# Side-chain replacements in a minibinder against a bacterial DUF4304 protein

A loop tyrosine, next to a phenylalanine, was the landmark of the binding site on the target, a bacterial DUF4304 domain-containing protein. All structures and changes in binding described here were computed, and none was measured.

Target sequence: MKNKKIQTGKIFGKAAKETGFKGSGVTRYIEFPNYWLLVNHQKSFYSIHFYANVGLIYKELVDHTITEDELKNAFKGKSAIFPHVTFRIESCPGMPEDLTIQIGRAVENGQEERLENVLKEALTKLLSFMEKNYSRQDIRKMYEDKKLSAMILKEV

Starting minibinder, 87 residues: MELYDLFDALFGDPANEDERIELYEKAKKVFAKALESDDPEVREEAKKVVRELAAAFFNPDSDGDGDGDDPLDDLPWEMLAELFPLI

The two are predicted to dock like this:
Amino acid sequence: MKNKKIQTGKIFGKAAKETGFKGSGVTRYIEFPNYWLLVNHQKSFYSIHFYANVGLIYKELVDHTITEDELKNAFKGKSAIFPHVTFRIESCPGMPEDLTIQIGRAVENGQEERLENVLKEALTKLLSFMEKNYSRQDIRKMYEDKKLSAMILKEV
Amino acid sequence: MELYDLFDALFGDPANEDERIELYEKAKKVFAKALESDDPEVREEAKKVVRELAAAFFNPDSDGDGDGDDPLDDLPWEMLAELFPLI
């Protein structure tokens, strides 16, 4: 039995901040030339677990300079800009096949430091992948080739 | 209106897992049909409802203290993943 219920949102936010993401809520963000990269902490409806979601907002698809309010509200439905591409962090190419298992075990066992380290490693790998500054065509091809399992809007 | 009734049902308490699976399959078909409607007002309403569905999915009103298994979170993800290319 676990010692205590851990605050996964706080641990996620700390890991995101320490790997270079900006913001202070459940959605953190960092800018690349073609897109804003968002990461989002989502609690499970049914369990003590959570999901780490990744979002892309392509600047060329937005007719204005994207604000911090729009970034932090992108997943909340209170913004005109929902992420154009959304996937779970474990679906990022190059992510360890057992990432979900590692995260789940850390949560179940109340292992705050282990969870933070696993998240920092995953976020670092995500940043390395996204630093390639993929075009919309690149991401759509990954989706069509089933190399990236994602929610992808029509305009991408 | 019909779309919002279905939206409310998706976040209700299902009687069992089979009923929930059937509900999500029905919802996929209804939303996809609305998103592909010849009527632009129907299409825009459907886009709005699907975006609100996504927002609710990503922001559950949960304390995170449940002790259940989590296979049912895949159902809304899969539904949204099939609908998003239509909006």

That tyrosine, target Y46, formed hydrogen bonds with binder R20 and the backbone of binder G68, and lay against binder L72 and D73. Binder helix 3 set F58 among target F75, F82 and M151, while helix 4 laid W77, L80 and F84 around the same methionine. A loop rich in glycine and aspartate joined these two helices. Every replacement was made in the binder, on the running best.

## Trial 1: A55G/F57E

For the A55G/F57E variant, the predicted binding affinity declined. In helix 3, binder F57 had rested against target Q42. E57 kept the backbone hydrogen bond to that residue and traded the packing for further hydrogen bonding. G55, like the alanine, only grazed target F75, K76 and G77, and binder F11 came away from target F45. Losing the ring or loosening the helix with glycine could each have contributed. The starting design remained the running best.

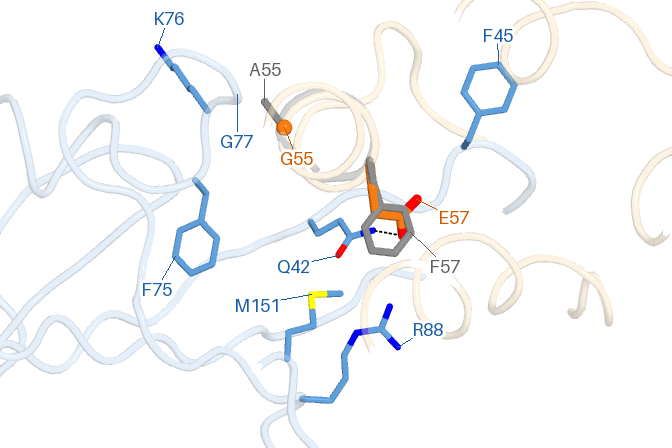
F57E and A55G near target Q42, F45, F75 and K76, with old side chains gray, new ones orange and target residues blue. Throughout, dashed lines are the polar contacts of just the one model drawn; some don't hold up in repeat predictions, and the text doesn't count them.

## Trial 2: R51I/P60H

By the model's reckoning, the R51I/P60H variant was a stronger binder than the running best. Binder R51 in helix 3 had lacked a lasting partner, whereas I51 settled against target F82, a natural match for a nonpolar side chain. In the loop, H60 kept the proline's packing against target F45 but not K43, and binder G64 gained a backbone hydrogen bond with target I48. The two effects could not be separated, and both replacements were carried forward.

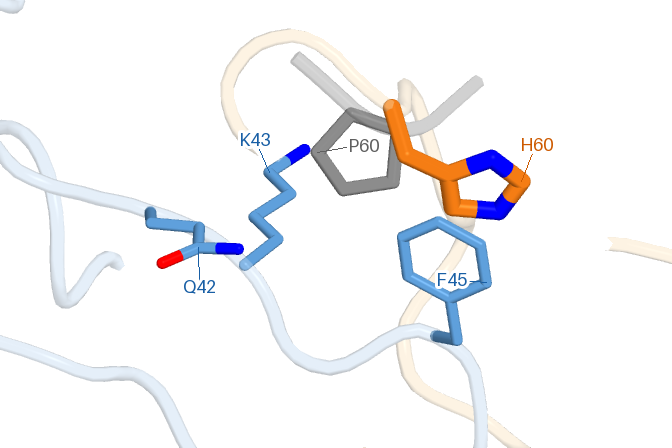
P60H beside target Q42, K43 and F45.

## Trial 3: W77I/F84V

Variant W77I/F84V had far lower predicted affinity for the target than the running best. In helix 4, binder W77 had covered target T86, F87, R88 and M151, and binder F84 had met target F82, M151 and L153. The variant could not be placed reliably, so its contacts were unknown. Two smaller, β-branched side chains probably covered too little of this surface and may have weakened the helix. Neither was kept.

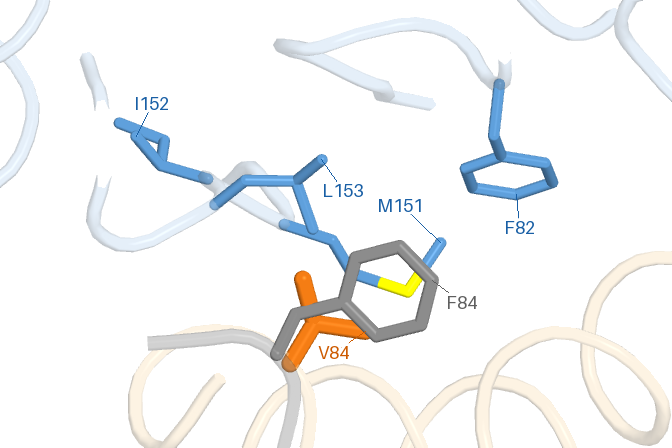
F84V with target F82, M151, I152 and L153.

## Trial 4: F58V/G64N

For the F58V/G64N variant, the computed affinity fell. Binder F58 had reached from helix 3 to target Q42, N53, F75, F82, T86 and M151, of which V58 retained only F75. Valine was plausibly too short to span this patch. In the loop, N64 lost the glycine's backbone bond with target I48, although binder G66 took it up. The pair was dropped.

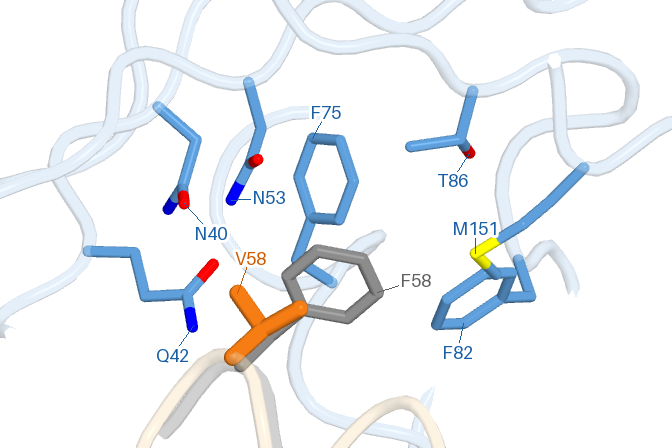
F58V among target Q42, N53, F75, F82, T86 and M151.

## Trial 5: D74I/F84S

The model rated D74I/F84S a weaker binder than the running best. Both positions lay in helix 4. I74 gave up the aspartate's salt bridge with target R88 and found no other partner. S84 still touched target M151 and hydrogen-bonded to the backbone of target I152, but no longer reached target F82 or L153. The lost charge pair, the lost nonpolar cover or both could have been responsible, and the running best stood.

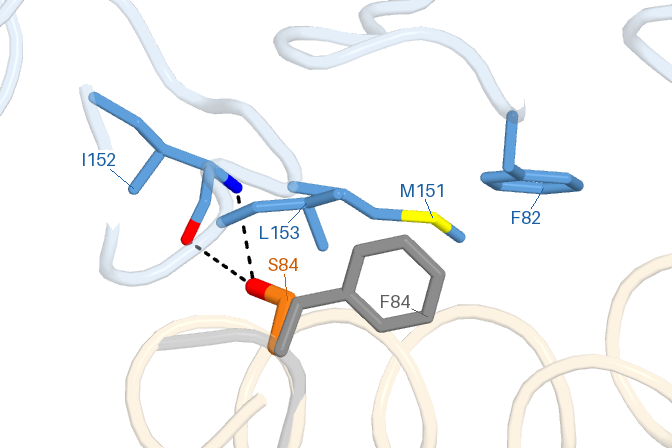
F84S beside target F82, M151, I152 and L153.

## Trial 6: D63S/F84L

Against the running best, variant D63S/F84L had far lower modelled affinity. In the loop, S63 lost the backbone hydrogen bond to target K5. In helix 4, L84 held target M151 and L153 but missed F82, and the binder's terminal I87 slipped off target L153. Leucine may have been a poor substitute for the ring, but the contacts did not explain why this variant fared worse than the one carrying S84. It was discarded.

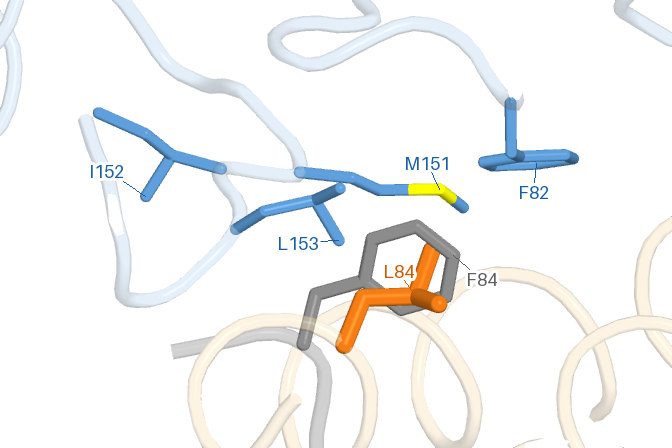
F84L with target F82, M151, I152 and L153.

## Trial 7: A54Y/A55Q/D69V/D73Y

For the A54Y/A55Q/D69V/D73Y variant, predicted binding weakened. In helix 3, Y54 exchanged the alanine's contact with target F82 for target F75, P83, T86 and M151, hydrogen-bonding to T86. Binder F58 meanwhile lost target F82 and T86, which suggested crowding. Q55 extended from target K76 to G77, and V69 in the loop made no lasting contact.

In helix 4, Y73 lay against target Y51 and R88 but lacked the aspartate's hydrogen bonds to target S44, Y51 and the F45 backbone. The bulkier side chains seemed to make new contacts at the expense of existing ones. Nothing was carried forward.

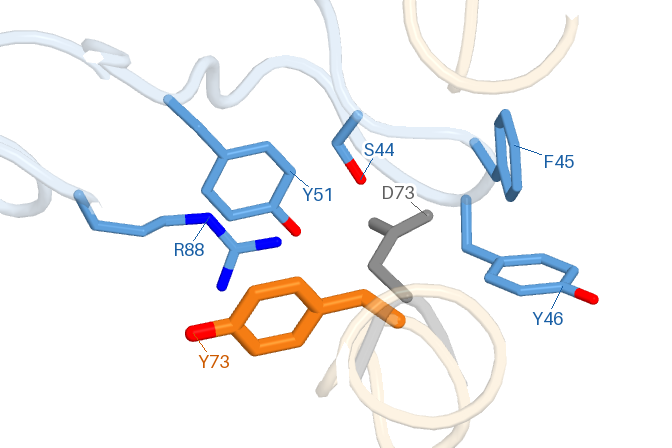
D73Y among target S44, F45, Y46, Y51 and R88.

## Trial 8: F58Q/G64T/D67F/D74E

By the model's reckoning, F58Q/G64T/D67F/D74E was a far weaker binder than the running best. No trustworthy arrangement of the complex emerged. Q58 put a polar amide where phenylalanine had faced a largely nonpolar patch, and T64 replaced a flexible glycine bonded to the backbone of target I48. Both were plausible causes. Binder D67 had only brushed target Y46, and E74 preserved the charge that had paired with target R88, but neither change could be cleared. The set was rejected.

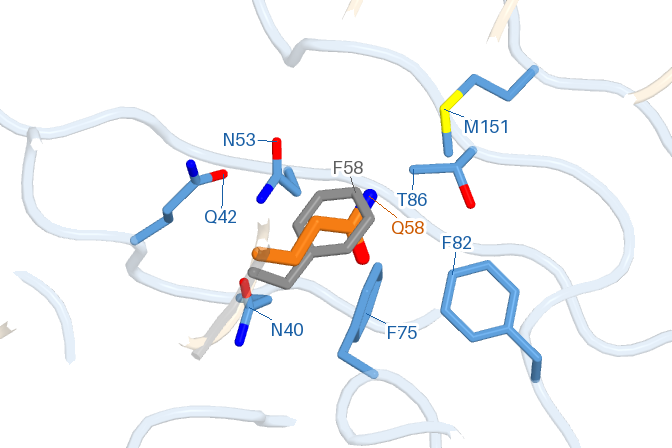
F58Q with target Q42, N53, F75, F82 and M151.

## Trial 9: F11R/D63S/D73K/I87V

Variant F11R/D63S/D73K/I87V had a predicted affinity similar to that of the running best. In the binder's loops, R11 lost the packing against target F45 and S63 the bond to target K5, while V87 stayed on target L153. K73 in helix 4 shed the aspartate's hydrogen bonds and merely skimmed target Y51.

Binder D70 gained packing against target Y46, as did binder F84 against target I152, though this hardly explained why so many losses were tolerated. Since D63S appeared here without an overall penalty, F84L became the likelier cause of the drop in trial 6. The running best was unchanged.

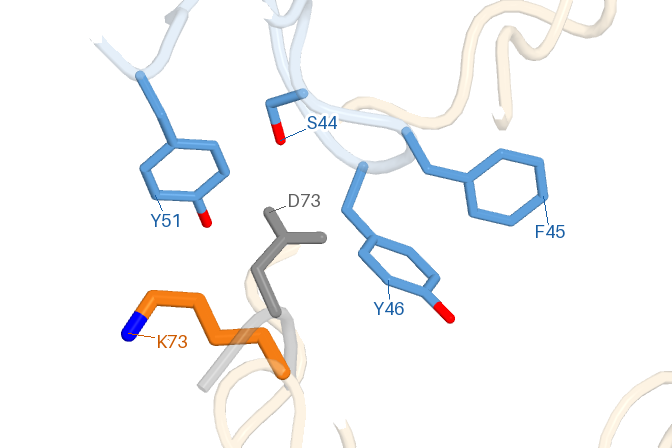
D73K beside target S44, F45, Y46 and Y51.

## Trial 10: F58L/D61Q/G68Q/D69H

For the F58L/D61Q/G68Q/D69H variant, the predicted affinity improved. Unlike the earlier valine, L58 retained target F75, F82 and M151, and its backbone bonded to target N40. Two largely idle loop aspartates gave way to residues that engaged the target: Q61 met target V26 and bonded to the backbone of target H41, while H69 both packed against and hydrogen-bonded to target Y51.

Q68 lost the glycine's backbone bond with target Y46, but binder H60 gained one with target K43, and binder D63 formed a salt bridge with target K5. A better-seated loop was a reasonable explanation, although no replacement was tested alone. All four entered the running best.

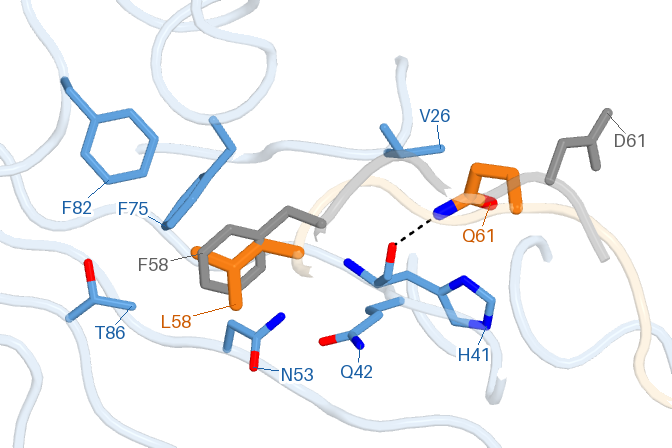
F58L and D61Q with target V26, H41, F75 and F82.

## Trial 11: G66A/L80M/P85D/L86F

The model judged G66A/L80M/P85D/L86F a much weaker binder than the running best. In the loop, A66 kept the backbone bonds with target Y46 and I48 and added contact with target S47. In helix 4, M80 stayed on target M151, while D85 and F86 turned glancing contacts into hydrogen bonds with target Y143 and K154, respectively, the latter through the binder's backbone.

Elsewhere, binder R20 and D70 lost their hold on target Y46, and binder H69 its packing against target Y51. The loop may have shifted, but the contacts did not account for so large a drop. None of the replacements was kept.

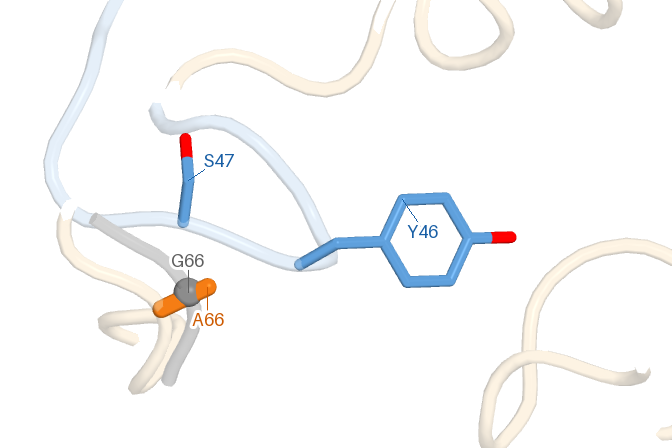
G66A next to target Y46 and S47.

## Trial 12: D63S/D73V/P85M/I87D

Variant D63S/D73V/P85M/I87D fell far below the running best in computed affinity. Its position on the target was too uncertain to read contacts from. By this stage binder D63 had salt bridges with target K5 and K43, so serine may have cost more than before. V73 could not supply the aspartate's side-chain hydrogen bonds, and D87 put a charge where isoleucine had met target L153. Binder P85 had been only marginally involved. The running best was retained.

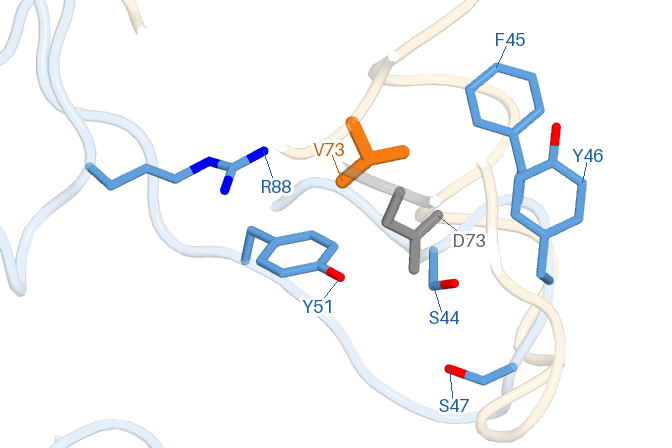
D73V, with the variant laid onto the earlier design's pose, near target S44, F45, Y46 and Y51.

## Trial 13: A55S/D70E/L86I/I87K

For the A55S/D70E/L86I/I87K variant, the expected affinity declined sharply. Again the model found no dependable binding geometry. Binder A55 had leaned on target K76, D70 had leaned on target Y46, and L86 had grazed target K154, and their replacements were chemically mild. I87K, like I87D, charged the partner of target L153, which made it a suspect without isolating it. The variant was set aside.

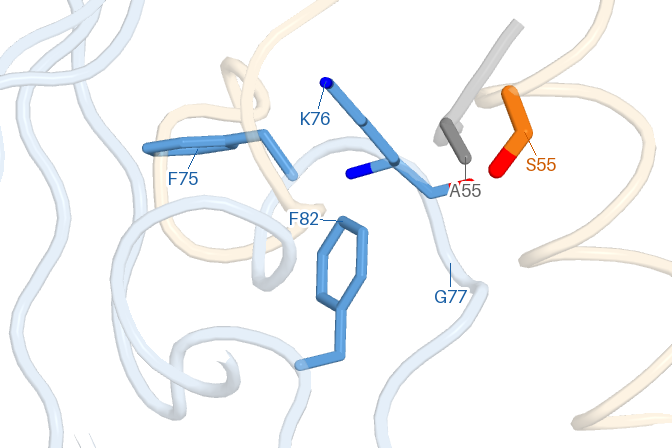
A55S, with the variant superposed on the earlier design's pose, near target F75, K76, G77 and F82.

## Trial 14: I51R/S62E/D70N/L80Y

By the model's reckoning, I51R/S62E/D70N/L80Y was about as good a binder as the running best. Restoring arginine in helix 3 traded packing against target F82 for a hydrogen bond to the backbone of target A80. In the loop, E62 stayed at the fringe of target K43 and S44, and N70 remained against target Y46. Y80 in helix 4 still met target M151. These preserved or exchanged contacts may explain the tie, although binder R20 and H69 lost hydrogen bonds. The replacements were not adopted.

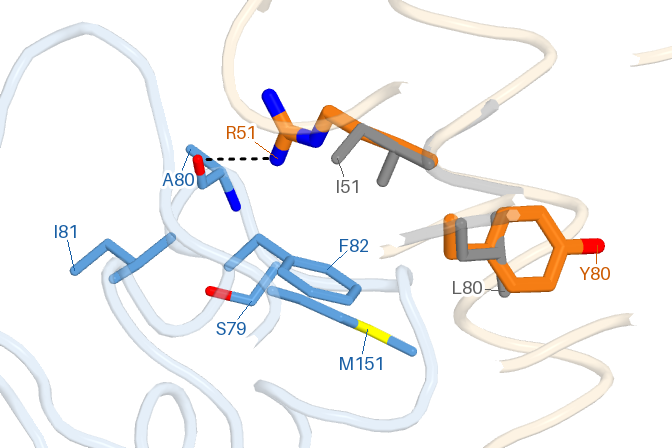
I51R and L80Y with target A80, F82 and M151.

## Trial 15: R20V/W77F

Variant R20V/W77F had about the same predicted affinity as the running best. V20 in helix 2 lost the arginine's hydrogen bond to target Y46. F77 in helix 4 covered target T86, F87, R88 and M151, as tryptophan had, and also reached target A150. Binder D73 gained a backbone bond to target R88. A smaller aromatic ring thus seemed sufficient, but the variant did not displace the running best.

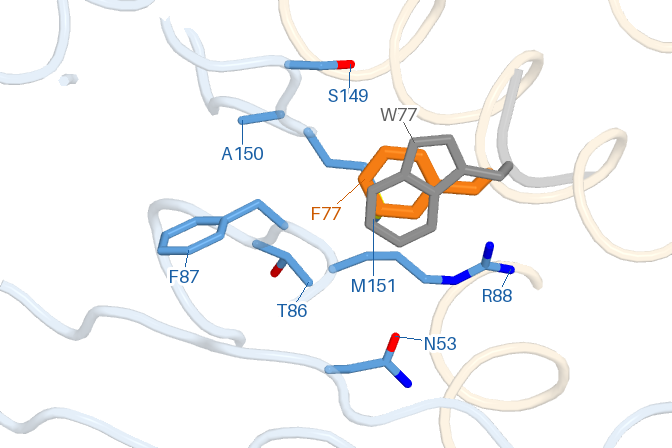
W77F against target T86, F87, R88, A150 and M151.

## The final design

The best design overall came from trial 10 and carried R51I/F58L/P60H/D61Q/G68Q/D69H. It was predicted to bind far better than the starting design, and its interface was modelled with confidence.

Final sequence: MELYDLFDALFGDPANEDERIELYEKAKKVFAKALESDDPEVREEAKKVVIELAAAFLNHQSDGDGDQHDPLDDLPWEMLAELFPLI

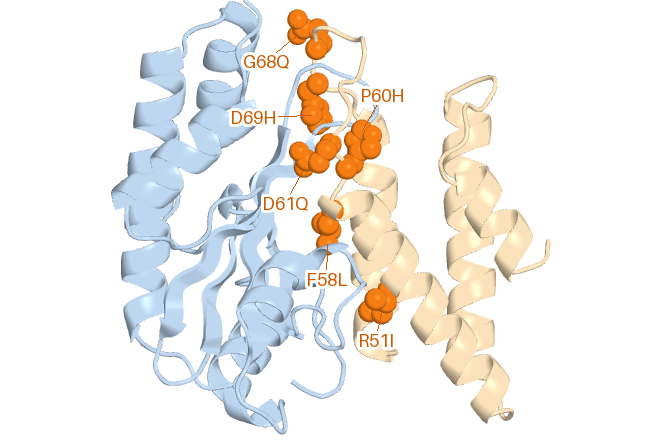
The final complex, with the target pale blue, the binder pale orange and side chains that differ from the start as orange spheres.

## What this target wants from a binder

Replacements always came in groups, so preferences at single positions remained inferences. The predictions favored nonpolar cover over target F75, F82, M151 and L153. On the binder, that meant leucine or phenylalanine at 58, an aromatic ring at 77, phenylalanine at 84, and isoleucine or valine at 87. Binder positions 51 and 80 appeared more tolerant.

Along the binder's loop, the predictions favored H60, Q61 and H69, with backbone hydrogen bonds to the target loop around Y46 and with binder D63 pairing with target K5 and K43. Binder D73 supplied hydrogen bonds to target S44 and Y51, though one variant did as well without them.

The predictions argued against short or polar side chains at binder position 58, non-aromatic ones at 84, a charge at 87, and possibly bulk at 54 that crowds position 58. They favored adding loop contacts while leaving the nonpolar cover in place.